The target was a DUF3892 domain-containing protein from a Nitrosopumilales archaeon, with the sequence: MTNLLITCKQESEGRITHVEVQDAGMQPISQVIAWIDSGHSFYALENYERAIVHKKQHPESKRWFLTTNPDDTNENNLDFLPTCK

The starting design was a 92-residue minibinder: QLLSKEQIARLVAILREQMAVMEGSKDPTVKRVYRHFARFIENVEAGREITRYNYLQNLPALKFLLRRARKIGDKELVEATEKAIARLKAIQ

Predicted starting complex, target first:
């Protein structure tokens, strides 16, 4: 797998739990993180602009999550993903 | 799917009215959502095709804004954002 598009999200309790990966279907974020760890790349679109998806660990809970803003210097484009149907 | 010119015009009007309520805010989250709407309008003005997907990204942005407005206690922004959400859904 090379550079895969995330098209929509599902949330529970304000957290993304699943995303739809174009041509690979609905995936739990743990699967996407495993793919990132094996060297695959993911991106999301906001108004036609690509943003690379990274994994990040929450500093307090230590839970891994997905973000396009790993260094807190930009915007997290995943906030605006539509909800999957 | 592509939105009609009338649907796009209605959407832009909704977003511009919402942006007027947001303008001048010092809150980083409000400023972030403002930039998202501004970029969307830039794409419309540049003549890009506006799909249903592109337009639907404005709904999560409004919901994100609504959560922030409630958290910071900005009652005017809460009311404006709730109204904008309802108006945007009516286009769909």

The site comprised a target strand and loop running from L45 to E49, and a partly helical stretch from E75 to P82. Helices 2 and 3 of the binder lay against it, with R32, H36, P60, A61 and F64 around the target's F80. The binder's N43, R48, E49 and N54 met the target's Y48. All structures, and all judgments of whether a swap helped, hurt or preserved binding, came from computation rather than measurement. Every swap was made in the binder, and each candidate was compared with the working design, the best one up to that point.

With R32K installed, the binder was predicted to be inferior. R32, in helix 2, had packed against the target's E75 and F80, whereas the lysine candidate could not be placed reliably on the target. Lysine keeps the positive charge but lacks arginine's broad, flat guanidinium group, so charge alone appeared insufficient here.

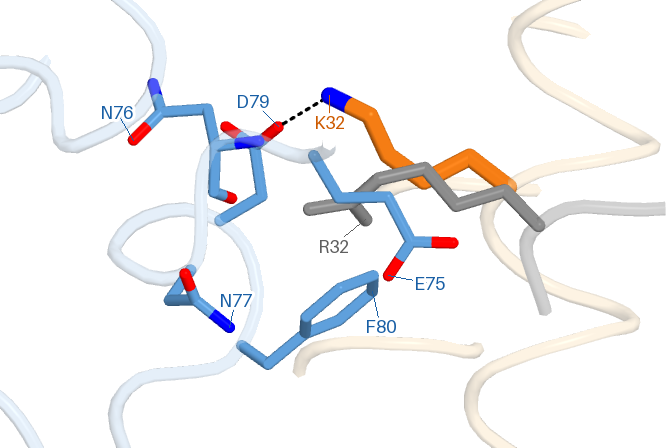
Close-up of R32K near the target's E75, N76, N77, D79 and F80, with the old side chain in gray, the new one in orange and target residues in blue. These views use one predicted model apiece and draw its polar contacts as dashes; only those that persist from model to model count as bonds in the text.

The candidate combining H36D and R39L was judged strongly detrimental to predicted binding. In helix 2, H36 had hydrogen-bonded to the target's E46 and packed against E46 and F80, while R39 had formed a salt bridge with the target's E49. No dependable binding mode emerged after the swaps. Aspartate would bring a negative charge close to E46, and leucine cannot form a salt bridge, but the two effects could not be separated.

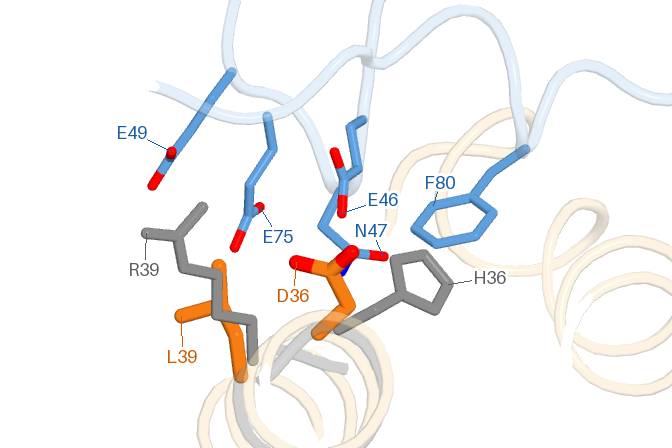
H36D and R39L, laid onto the earlier design's pose, with the target's E46, N47, E49, E75 and F80.

For R32Q together with E49Y, computed binding deteriorated sharply. Glutamine put a shorter, neutral side chain where R32 had rested on the target's E75 and F80. The binder's E49, in a loop, had made a backbone hydrogen bond to the target's Y48, which a tyrosine could in principle retain. The candidate's placement was uncertain, however, and either swap might have been responsible.

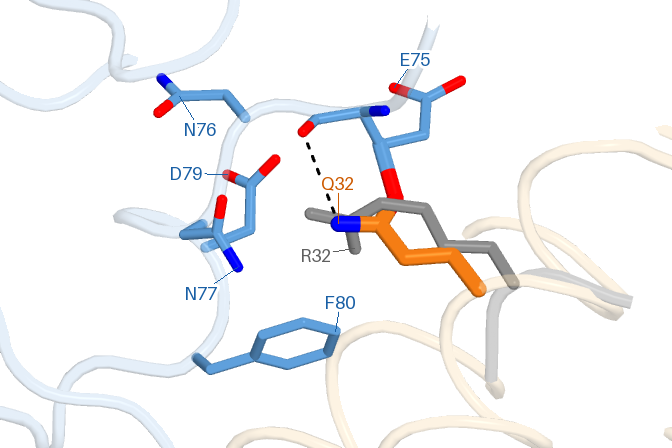
Close-up of R32Q with the target's E75, N76, N77, D79 and F80.

The F64Y candidate brought neither gain nor loss in predicted binding. Tyrosine at this helix 3 position packed against the target's D79 and F80, just as phenylalanine had. The shared aromatic ring seemed to supply the contact, with the added hydroxyl finding no partner. The working design kept F64.

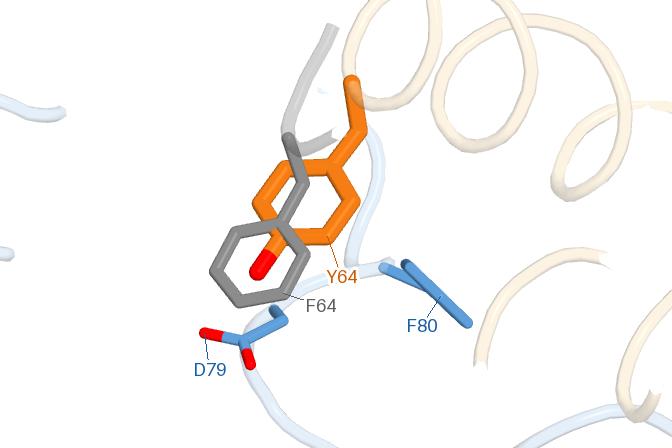
Close-up of F64Y beside the target's D79 and F80.

Owing to H36R, the modelled complex weakened greatly. The histidine had touched both E46 and F80 of the target, but with arginine the binder had no well-defined position. A positive charge might seem a natural partner for E46, yet the long side chain probably could not reproduce the fit of a compact ring.

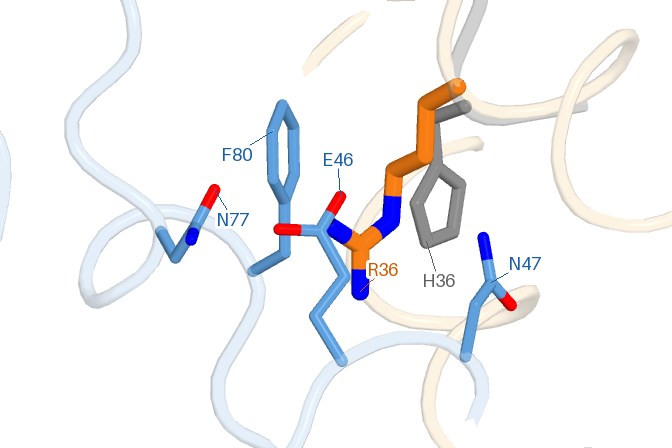
Close-up of H36R with the target's E46, N47, N77 and F80.

In silico, the affinity of the H36I candidate declined relative to the working design. Isoleucine offers a nonpolar surface that could suit the target's F80, but it is branched and cannot replace histidine's hydrogen bond to E46. No trustworthy arrangement of the complex was found, suggesting that hydrophobic bulk was not enough at this position.

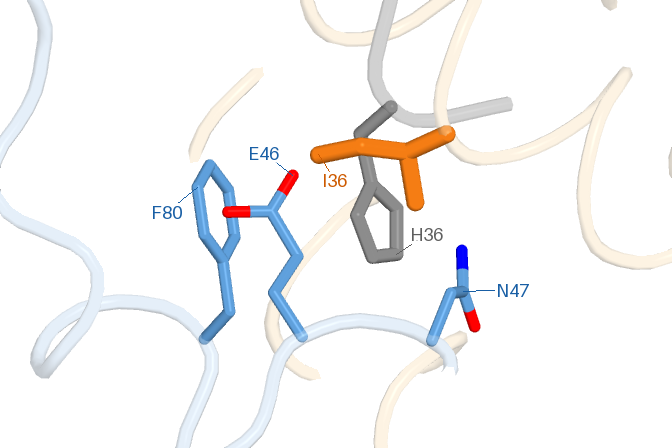
Close-up of H36I with the target's E46, N47 and F80.

With A61Q in place, the model indicated a poorer binder. The methyl group of A61, in helix 3, had sat against the target's F80, and the glutamine candidate did not dock convincingly. A longer, polar side chain may have crowded a spot where the helix closely approached the aromatic ring.

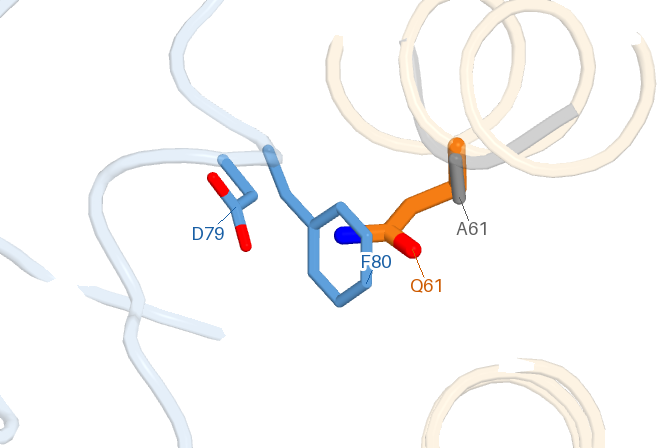
A61Q, laid onto the earlier design's pose, beside the target's D79 and F80.

The computed verdict on H36S was strongly unfavorable. Serine can form hydrogen bonds, but it was probably too short to reach the target's E46 or cover F80 as histidine had, and the binding mode was left unresolved. Together with the arginine and isoleucine results, this suggested that the position needed histidine's particular combination of shape and polarity.

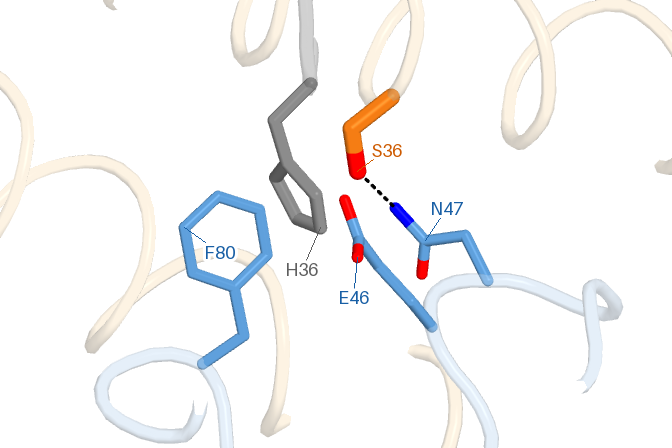
Close-up of H36S with the target's E46, N47 and F80.

For N43D, predicted binding fell relative to the working design. N43, in helix 2, had packed against the target's Y48, while the aspartate candidate gave no credible complex. The two side chains are nearly the same size, so the likely difficulty was a new negative charge near a target segment that already carried E46 and E49.

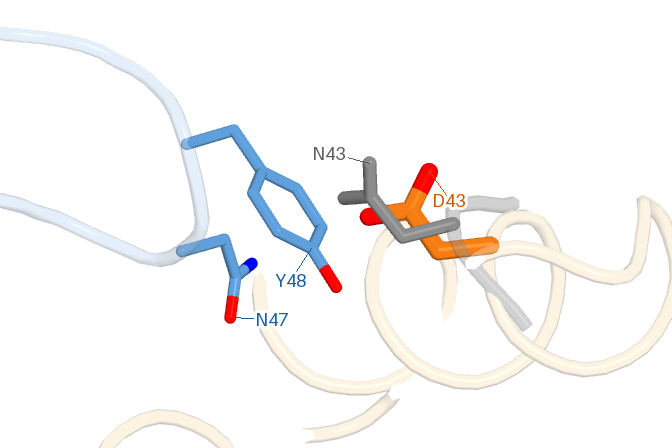
Close-up of N43D beside the target's N47 and Y48.

The candidate with V21A and R67K was a keeper, predicted to bind the target better. Neither position 21 in helix 1 nor position 67 in helix 3 touched the target consistently, before or after the swaps. Elsewhere, the binder's Q57 gained a hydrogen bond to the backbone of the target's F80. A small adjustment in how the helices sat was possible, but direct contacts did not explain the gain, and neither swap could be credited alone. Both entered the working design.

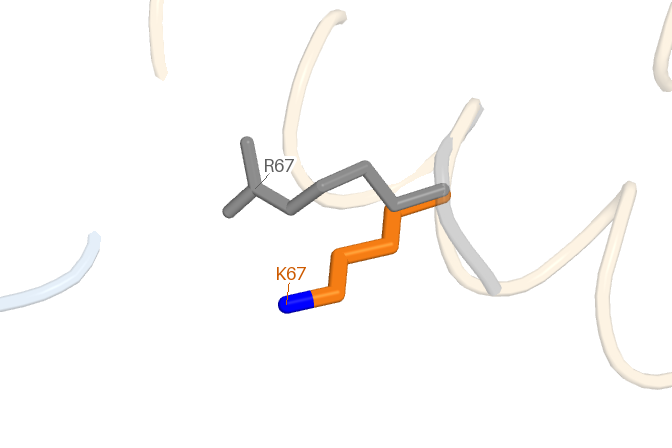
Close-up of R67K, with no target residue near enough to be drawn.

As a result of R48E, the computed complex weakened. Glutamate at this binder loop position still packed against the target's Y48, as arginine had, so the contacts did not account for the loss. Reversing the charge may have been unfavorable near an acidic part of the target. R48 was retained.

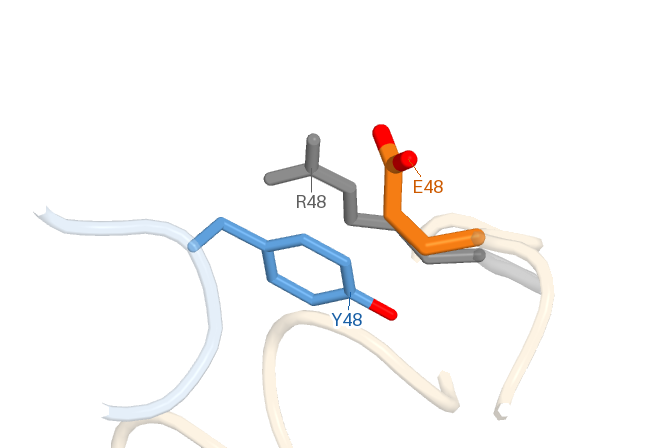
Close-up of the binder's R48E swap beside the target's Y48.

The calculated affinity of the candidate carrying R32H and H36K dropped far below that of the working design. In that design, R32 formed salt bridges with the target's E46 and E75 and packed on E75 and F80, while H36 still bridged E46 and F80. The doubly swapped binder could not be positioned with confidence. A shorter residue at 32 and a flexible, ringless one at 36 could each have disturbed this shared patch.

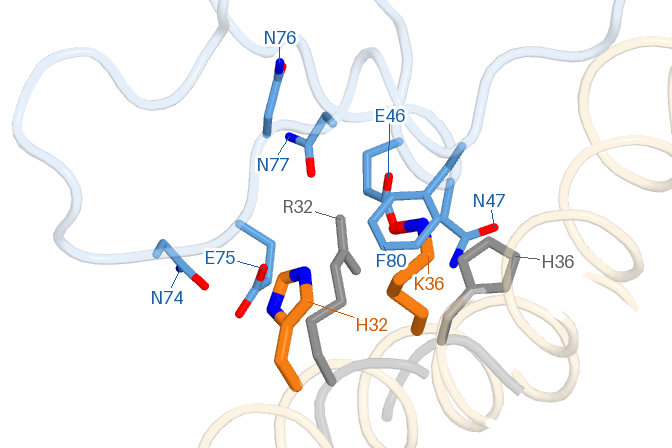
Close-up of R32H and H36K with the target's E46, N47, E75, N77 and F80.

With N54H installed, the binder was predicted to be superior. N54, in helix 3, had hydrogen-bonded to the target's Y48, whereas histidine packed against both N47 and Y48. The ring's broader contact with this target loop apparently outweighed the lost hydrogen bond. N54H was carried forward.

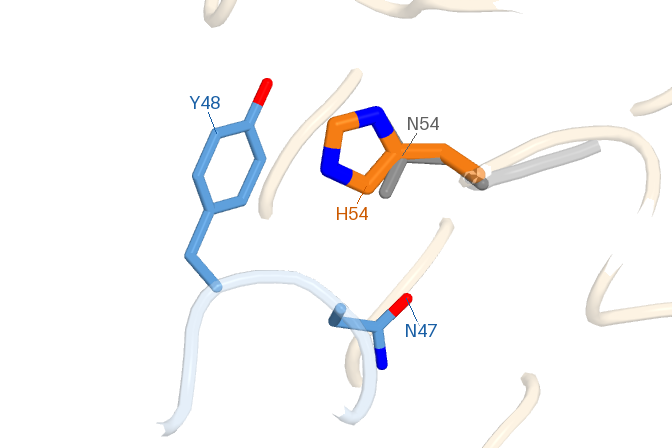
Close-up of N54H beside the target's N47 and Y48.

P60A was judged highly beneficial to modelled binding. Alanine packed against the target's F80 as proline had, and the binder's V33, in helix 2, now reached F80 as well. Proline lacks the backbone amide hydrogen that a helix uses for its internal bonding. Replacing it with a small, helix-favoring residue may therefore have steadied helix 3 and let both helices close around F80. The swap joined the working design.

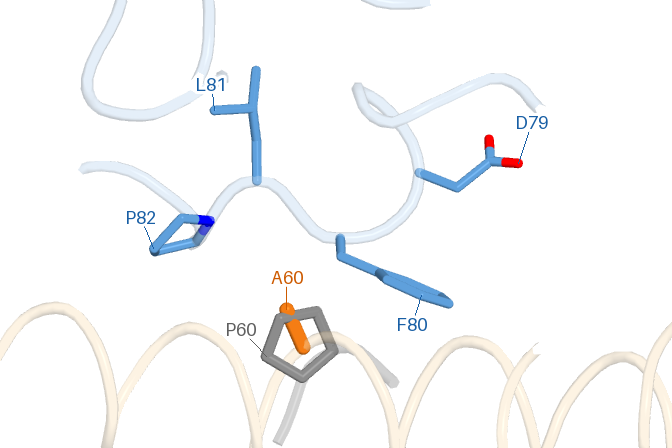
Close-up of P60A with the target's D79, F80, L81 and P82.

For I50P, computed binding remained essentially unchanged. Both residues at this binder loop position only grazed the target's Y48. Elsewhere, the binder's R32 gave up its salt bridge with E46 for one with D79 and gained hydrogen bonds to the backbones of N74 and N76. The backbone hydrogen bond from the binder's E49 to Y48 was lost, as was the bond from Q57 to the F80 backbone. These changes seemed to offset one another, and I50 stayed.

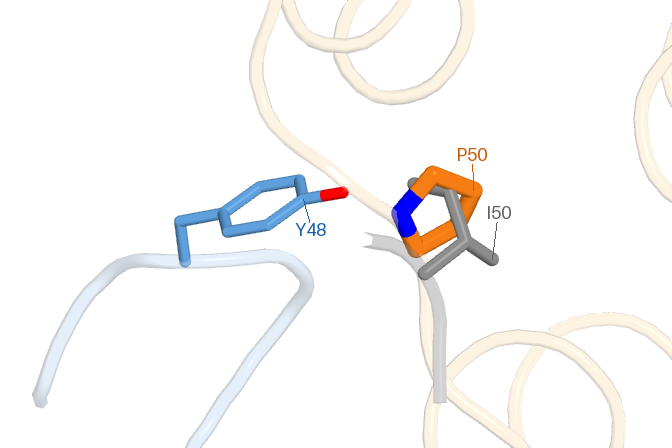
Close-up of I50P beside the target's Y48.

The R32M candidate was dropped, being predicted to bind far worse. Methionine kept the packing against the target's E75 and F80 but could not form arginine's salt bridges with E46 and E75. The binder's Y53 let go of L45 and hydrogen-bonded to the backbone of T7, and Q57 no longer packed on E46. New salt bridges from the binder's R39 to E46 and from K67 to E11 evidently did not compensate. A slim, flexible side chain appeared to be a poor substitute for arginine.

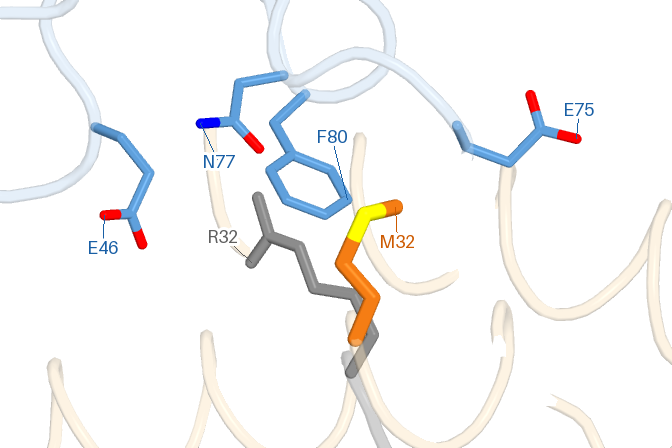
Close-up of R32M with the target's E46, E75, N77 and F80.

Owing to N43R and Y53D together, the predicted complex weakened markedly. Where N43 had packed on the target's Y48, arginine hydrogen-bonded to that residue's backbone and formed a salt bridge with the target's E49. Y53, in helix 3, had hydrogen-bonded to the L45 backbone and packed on L45 and P82, but aspartate hardly reached L45. The binder also shifted: H36 left E46 for N47, and R32 moved from E46 toward N76 and D79. Loss of the tyrosine ring was a plausible cause, although the arginine could also have displaced the binder.

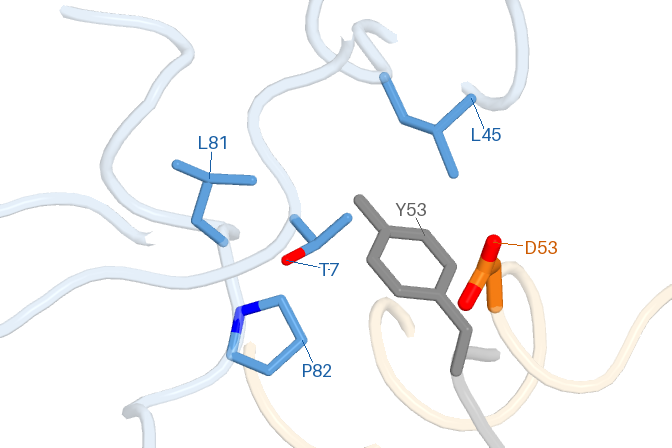
Close-up of Y53D with the target's T7, L45, L81 and P82.

In silico, the affinity of the R32F candidate was on par with the working design. Phenylalanine gave up the salt bridges with the target's E46 and E75, but packed against N76 and N77 in addition to E75 and F80. The binder's Y53 again moved from L45 to T7, and Q57 again lost its packing on E46, so those changes alone were unlikely to explain the methionine result. Wider packing by a large, flat group seemed able to make up for the missing charge. R32 was kept.

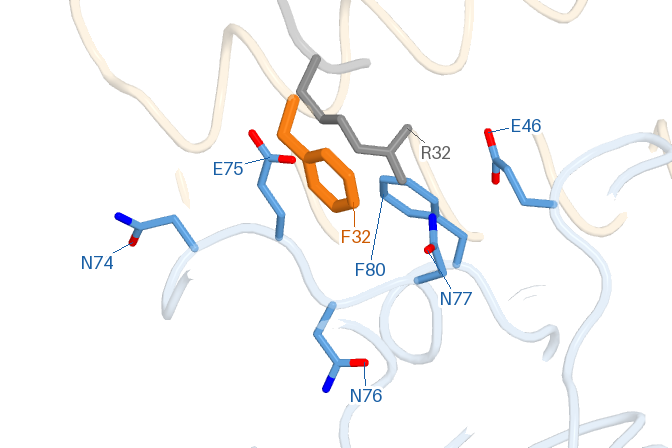
Close-up of R32F with the target's E46, E75, N76, N77 and F80.

The best design overall carried V21A, N54H, P60A and R67K. It had a confidently modelled interface and was predicted to bind far better than the starting design.

Its sequence was: QLLSKEQIARLVAILREQMAAMEGSKDPTVKRVYRHFARFIENVEAGREITRYHYLQNLAALKFLLKRARKIGDKELVEATEKAIARLKAIQ

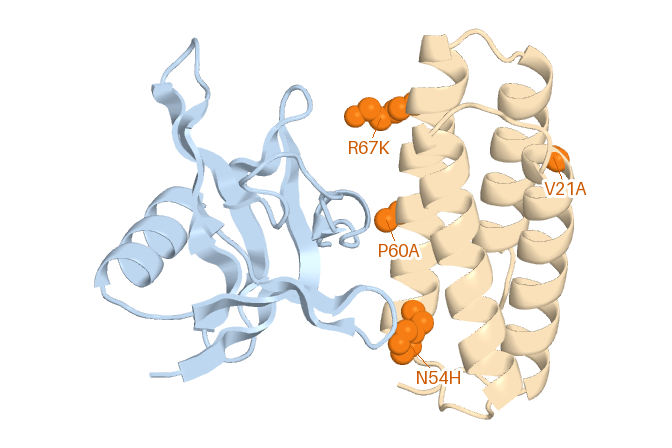
The whole final complex, with the target in pale blue, the binder in pale orange and the side chains that differ from the start as orange spheres.

Taken together, the predictions favored a binder that enclosed the target's F80 with positions 32, 33, 36, 57, 60, 61 and 64. Small side chains suited helix 3 where it passed closest, with alanine preferred to proline at 60 and to glutamine at 61, while either phenylalanine or tyrosine served at 64. Position 32 appeared to need a large side chain ending in a flat group, either arginine pairing with E46 and E75 or phenylalanine packing more widely. At 36, histidine linked E46 and F80, and no candidate that replaced it matched it.

Along the target's L45 to Y48 segment, the predictions favored histidine at binder position 54 against N47 and Y48. The best design also kept Q57 hydrogen-bonded to the target backbone and Y53 lying across L45 and P82, although Q57 was never varied and Y53 was changed only as part of a pair. The calculations argued against acidic residues at binder positions 43 and 48, slim side chains such as lysine or methionine at 32, any of the replacements tried for H36, and a longer residue or a proline where helix 3 met F80.